The target is PBS lyase from Methanobacteriaceae.

Target sequence: MSDDNNNQLLKELTDDDPQKRIEAAEKLGEAKSPDAIGPLIEALNDDNPKVRYASAKALGVIGDPAIEPLVTILKSEEGNIRRYATLALKDIKSDTVVDHLVEALNDEDWSVRKFASKALGEIGNPAAVDPLIETLTDEDWGVRVAAVKALGDIGDERGIDPIKKARRAATGDKEFKKAANKALKKIPKK

Starting minibinder sequence: MPYKFLHPPADELIEQYYELKKQGIFSFEEVDKLIDEYEKTNDEDEADKLADKIEEMLYFLFN

Modelled complex:
Amino acid sequence: MSDDNNNQLLKELTDDDPQKRIEAAEKLGEAKSPDAIGPLIEALNDDNPKVRYASAKALGVIGDPAIEPLVTILKSEEGNIRRYATLALKDIKSDTVVDHLVEALNDEDWSVRKFASKALGEIGNPAAVDPLIETLTDEDWGVRVAAVKALGDIGDERGIDPIKKARRAATGDKEFKKAANKALKKIPKK
Amino acid sequence: MPYKFLHPPADELIEQYYELKKQGIFSFEEVDKLIDEYEKTNDEDEADKLADKIEEMLYFLFN
């Protein structure tokens, strides 16, 4: 990508027209432009939800260069921006952020906990297994479902007995029981 | 058309999305495409993946 084209896209990221901002975010992500990381992080606060979502996805497409800034955001006091950082880190799928995502399993915002669970499952690192087991008793049903799915995706045998216990406790929760059954099928038995 | 695979969280968000779209309040083409694929699929694993993606997008777009 030429410097002139990159500079034009960076300007369009703050254009008055939200459609231009959306398209700029997508193109900067596809170009993997490191210069776009700062502006894309600022766009996570855009008034338009489509721009915010496109910017988070673009940071995920840029990949590893965005990790350090995203980890900083993940520790922010602003719940809105933390959930976008979690979404972007989920798309990056780097082992280097596993400890930070494990910490996010204790976030006050259920959406941060849910997307951290999904991200840990997609990364597949066994270091997340014990924290995800603890997440099976989360107060939010969506977080519980994400945690059991993540344990199934990781495939570590440590999850078997805790998932069975959580399934027995999930009286009347058909969605959780369905997810638990699928996770148990994914986990090899010794 | 009846849904073959029940995914209550995504299904509830899809109903809310359609109501907002019908009223002219909210519309997003990528969500429309994902819902169309979700309604057409005969593969439970594909339906689960599509439902998860729809739920994710609608959560972030509604907030």

All structures and binding effects described here are computed predictions, and none was measured.

The first variant, E44→W + D45→H + D48→F, lowered predicted affinity relative to the starting design, which served as the reference. On the binder's third helix, E44 and D48 had formed salt bridges with the target's K178 and K182, while D45 only grazed K182. The variant could not be placed reliably, but aromatic side chains are probably poor substitutes for acids opposite lysines.

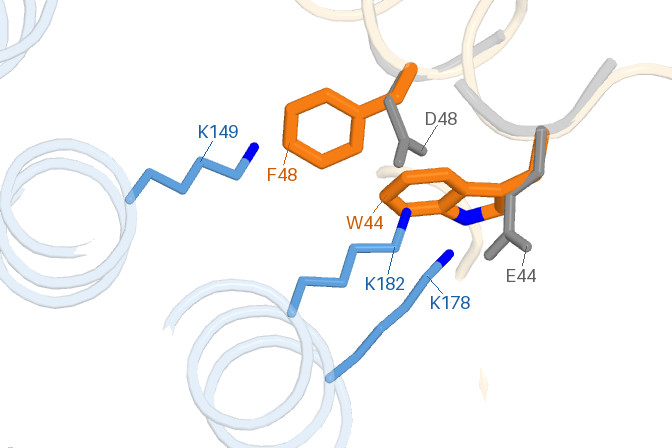
E44→W + D48→F laid onto the reference pose near K149, K178 and K182, with old side chains gray, new ones orange and target residues blue. Throughout, dashed lines are the polar contacts of just the one model drawn; a bond that most other predictions lack is treated as absent in the text.

Y59→Q + F60→N + N63→E made for a far worse predicted binder. Near the binder's C-terminus, Y59 had packed against the target's R83, W110, S111 and F115, and F60 against its Y53, R83, Y84, L87 and F115. No dependable pose emerged, and I suspect that small polar amides could not cover this largely aromatic surface.

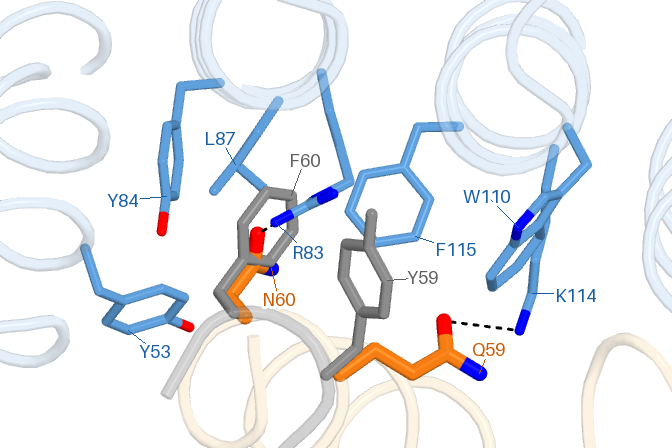
F60→N + Y59→Q with the target's Y53, R83, Y84, L87, W110 and F115.

I read E56→R + M57→D + F60→L + N63→D as a large loss for predicted binding. Binder E56 had paired with the target's K57 and K90, and M57 had rested on its Y53. The new pose was uncertain, but a positive charge facing lysines, an acid in a packing position and the missing ring at 60 could each have hurt.

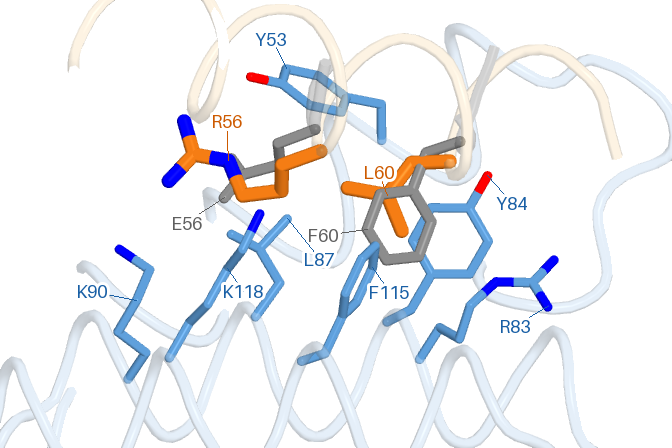
F60→L + E56→R with the target's Y53, Y84, L87, K90 and F115.

Compared with the reference, E55→Q + Y59→F + F60→V was predicted to be worse. The edits removed the charge that paired with the target's K114, the hydroxyl that bonded to its S111, and much of the bulk at binder position 60. Without a trustworthy pose, I could not apportion the blame.

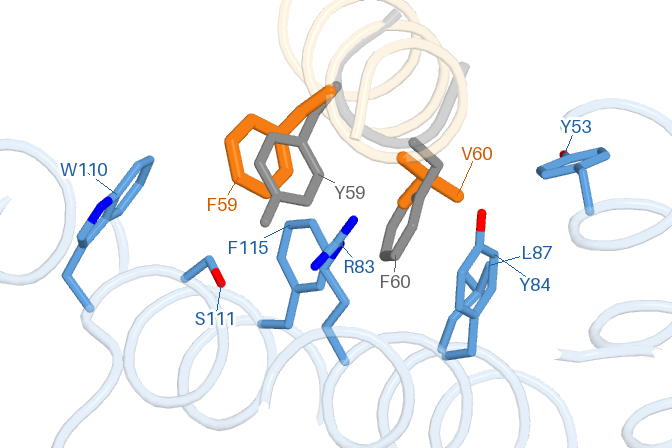
F60→V + Y59→F with the target's Y53, R83, Y84, L87, W110 and S111.

Applying E44→Q + D45→E + D48→M + E55→L yielded a much looser predicted binder, with no settled placement. The acids that had bridged to the target's K114, K178 and K182 all became neutral, and a longer acid at binder position 45 apparently did not compensate.

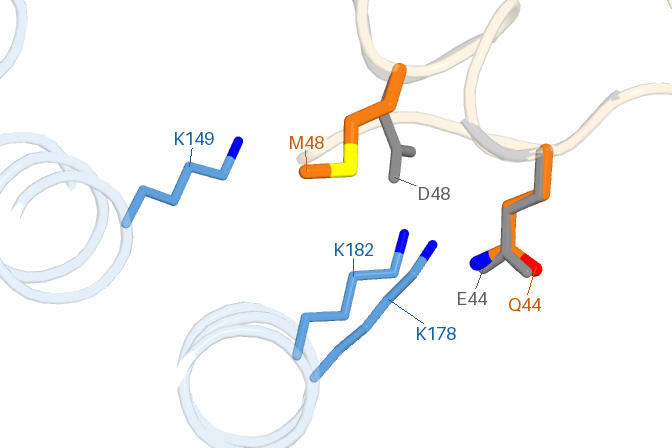
D48→M + E44→Q laid onto the reference pose near the target's K149, K178 and K182.

With P9→I + F28→M + F60→Q, predicted affinity fell sharply. Binder P9, in the first helix, had lain against the target's W141, and F28, in a loop, against its K50. The model offered no firm replacement contacts, though a polar side chain in the hydrophobic site of F60 was again a likely culprit.

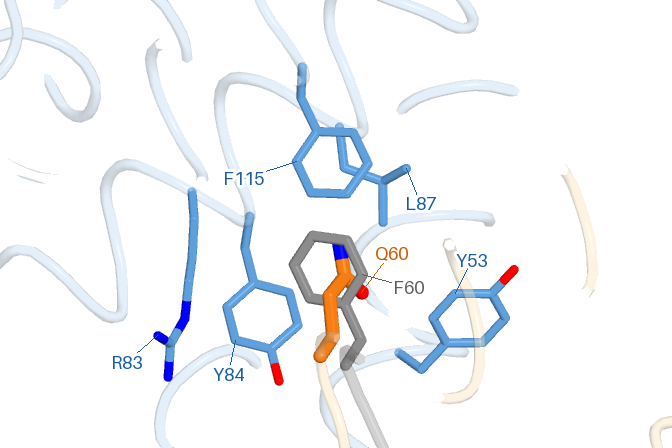
F60→Q laid onto the reference pose among the target's Y53, R83, Y84, L87 and F115.

D45→S + D48→E + E56→W gave a worse modelled binder, whose position remained unresolved. Binder residue 48 stayed acidic and D45 had contributed little, so my suspicion fell on E56. Tryptophan could not reproduce its salt bridges to the target's K57 and K90.

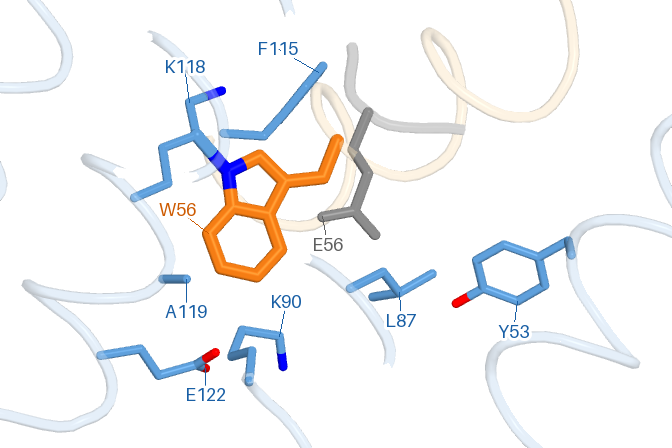
E56→W with the target's Y53, L87, K90, F115 and K118.

To my eye, E44→K + D52→Q + E56→D was a heavy loss for predicted binding. It reversed the charge facing the target's K178 and K182, neutralized the partner of its K149, and shortened the acid that had reached its K57 and K90. Any of these might account for the failure to find a convincing pose.

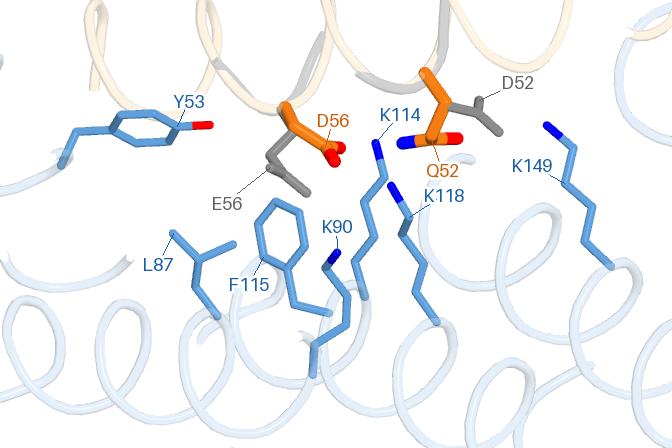
E56→D + D52→Q laid onto the reference pose near the target's K90, K114, K118 and K149.

Set against the reference, F28→P + D52→N + E55→V came out far worse in the prediction, with no credible binding geometry. The binder gave up the ring that lay on the target's K50 and the acids paired with its K149 and K114. Valine also tends to sit poorly in helices.

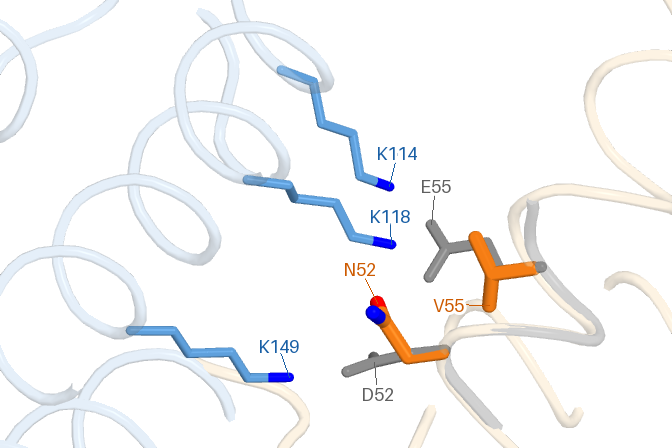
D52→N + E55→V laid onto the reference pose near the target's K114, K118 and K149.

D11→F + K33→E + Y59→F yielded a binder predicted to be roughly equivalent to the reference, which was retained. Binder positions 11 and 33 made no lasting contact before or after. F59 kept the tyrosine's packing but lost its hydrogen bond to the target's S111, and binder E44 let go of the target's K182. The ring at 59 seemed to matter more than the hydroxyl.

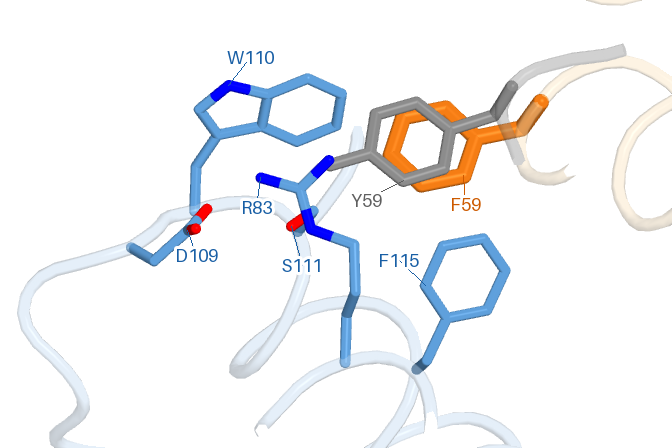
Y59→F with the target's R83, D109, W110, S111 and F115.

With F28→Y + E55→D + Y59→F, predicted affinity rose, and this variant became the reference. Each new side chain kept its main role: Y28 lay on the target's K50, D55 paired with its K114, and F59 packed as before. Elsewhere, binder H7 gained the target's W141 as P9 shifted from there to E175, and binder D52 added a salt bridge to the target's K118, while S27 lost its backbone hydrogen bond to K50. These small rearrangements may explain the gain, but no single edit could be credited.

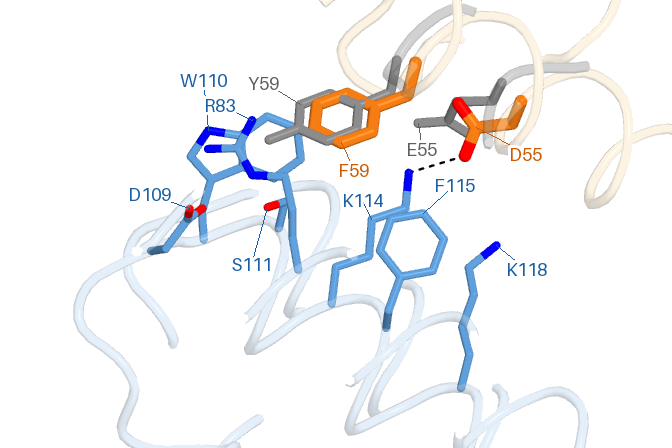
Y59→F + E55→D with the target's R83, W110, S111, K114, F115 and K118.

H7→N + Y28→I + E56→Q + L61→A made for a much poorer predicted binder. Binder Q56 still hydrogen-bonded to the target's Y53 and K90, but the salt bridges were gone. N7 only brushed the target's W141, I28 scarcely reached its K50, and A61 lost the leucine's packing on K50 and Y53. The interface had thinned in several places at once.

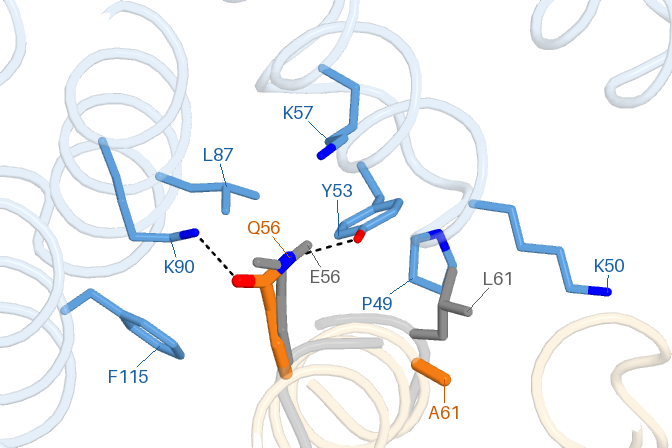
E56→Q + L61→A with the target's P49, K50, Y53, K57 and K90.

I took P8→R + P9→A + N42→D as a gain for predicted binding, and it became the new reference. Binder P8 had hardly touched the target's W141, whereas R8 packed against it, formed salt bridges with the target's D173 and E175, and made a backbone hydrogen bond to E175. Arginine suits such a site, laying its long side chain along a ring while offering its charge to acids. A9 made only glancing contact and D42 no steady contact. Binder L6 and F26 also picked up the target's K174 and K50, respectively, while H7 left W141. R8 was the likeliest contributor, though it was never tested alone.

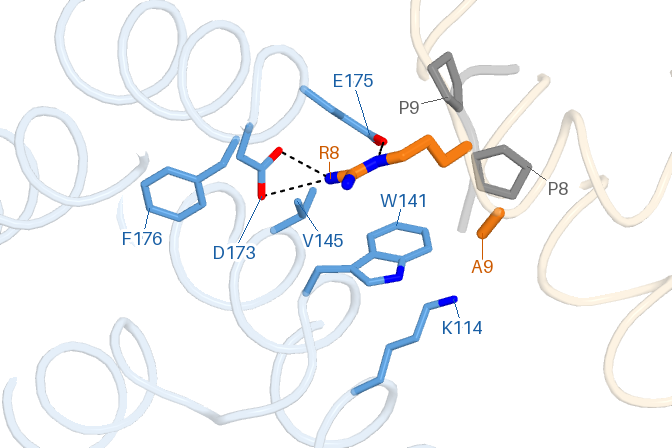
P8→R + P9→A with the target's K114, W141, D173 and E175.

Relative to that reference, H7→Y + A9→M + Y28→K was computed to be worse. Binder Y7 gained packing on the target's K178, and M9 on its W110 and K114. However, K28 abandoned the target's K50, plausibly through charge repulsion, and binder L6 came off K174. The added packing apparently did not cover those losses.

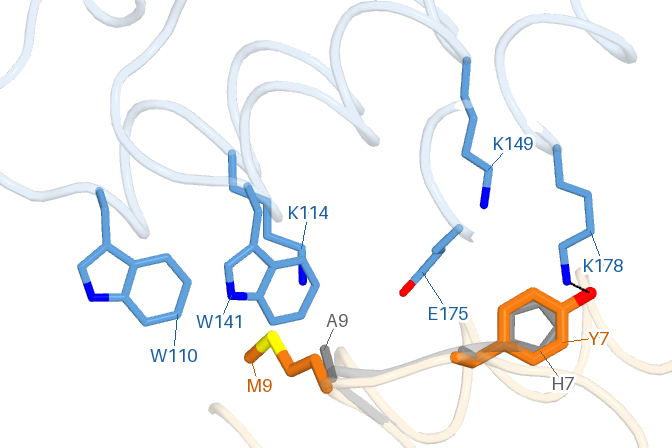
A9→M + H7→Y with the target's W110, K114, W141 and K178.

Introducing L6→P + E56→T + F59→W + F60→Y yielded a far looser predicted binder. The larger rings kept their packing partners, and Y60 even added hydrogen bonds to the target's R83 backbone, Y84 and T86. But binder T56 lacked the salt bridges to the target's K57 and K90, P6 lost its K174 and E175 contacts, and R8 no longer paired with D173 or E175. The lost charge pairs probably outweighed the new bonds.

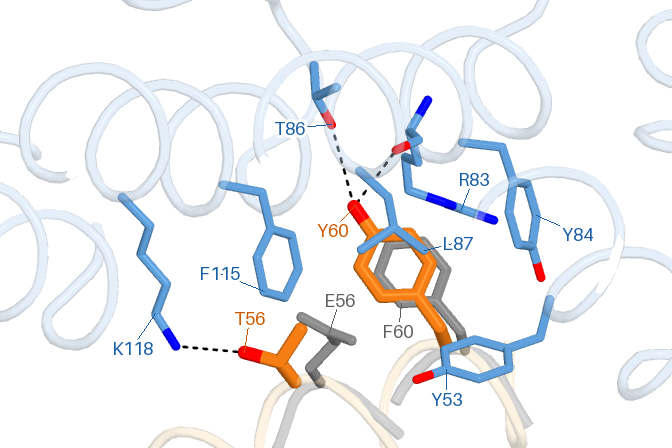
F60→Y + E56→T with the target's Y53, R83, Y84, T86, F115 and K118.

With Y3→F + L6→M + H7→N + V31→A, predicted affinity went up, and the variant replaced the reference. Binder positions 3 and 31 had no steady target contact, M6 stayed on the target's K174, and N7 was as marginal as H7 had become. Binder L61 regained the target's Y53, but D52 lost its bridge to K118 and E56 its hydrogen bond to Y53. The contacts did not explain the improvement.

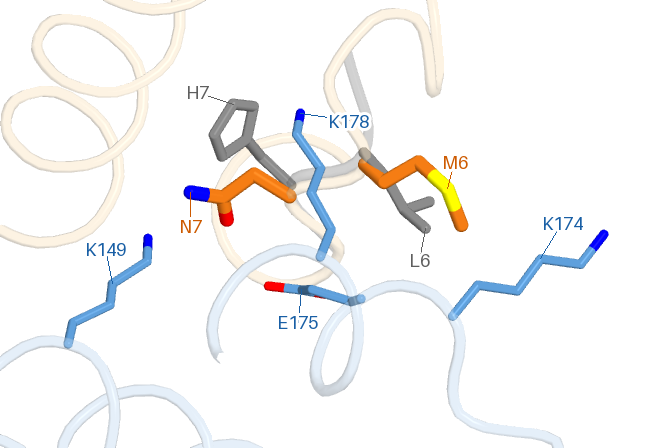
L6→M + H7→N with the target's K149, K174, E175 and K178.

That variant was the best overall, with a confidently modelled interface and far better predicted binding than the start. It carried Y3→F + L6→M + H7→N + P8→R + P9→A + F28→Y + V31→A + N42→D + E55→D + Y59→F.

Final sequence: MPFKFMNRAADELIEQYYELKKQGIFSYEEADKLIDEYEKTDDEDEADKLADKIDEMLFFLFN

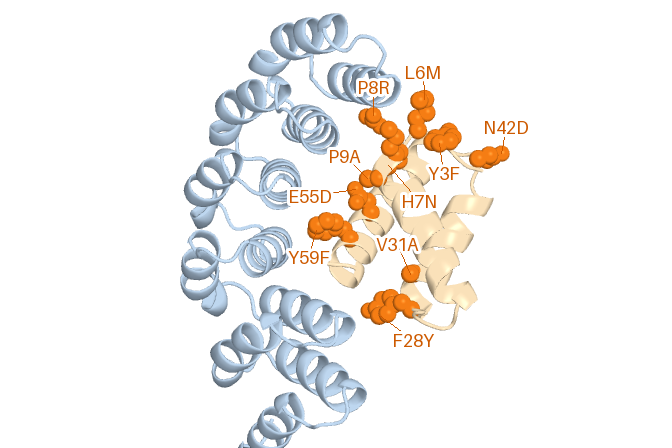
The final complex, with the target pale blue, the binder pale orange and side chains that differ from the start as orange spheres.

For this target, the predictions favored a binder helix that combined hydrophobic packing with a stripe of acids. Binder F60 lay among the target's Y53, R83, Y84, L87 and F115, and phenylalanine or tyrosine at 59 covered its W110 and S111. Binder M57 and L61 packed on the target's Y53, with an aromatic residue at 28 against its K50.

The favored acids answered the target's lysines: in the final model, binder E44 met K178, D45 and D48 met K182, D52 met K149, D55 met K114, and E56 met K90. Positive charge was favored at binder position 8, where arginine faced the target's D173, E175 and W141, with a hydrophobic residue at 6 resting on its K174.

The predictions argued against neutralizing or reversing those acids, putting small or polar residues at 59 to 61, or placing lysine at 28. Every variant that altered E56 or F60 fared worse, although the edits always came in groups, so these preferences remain inferences.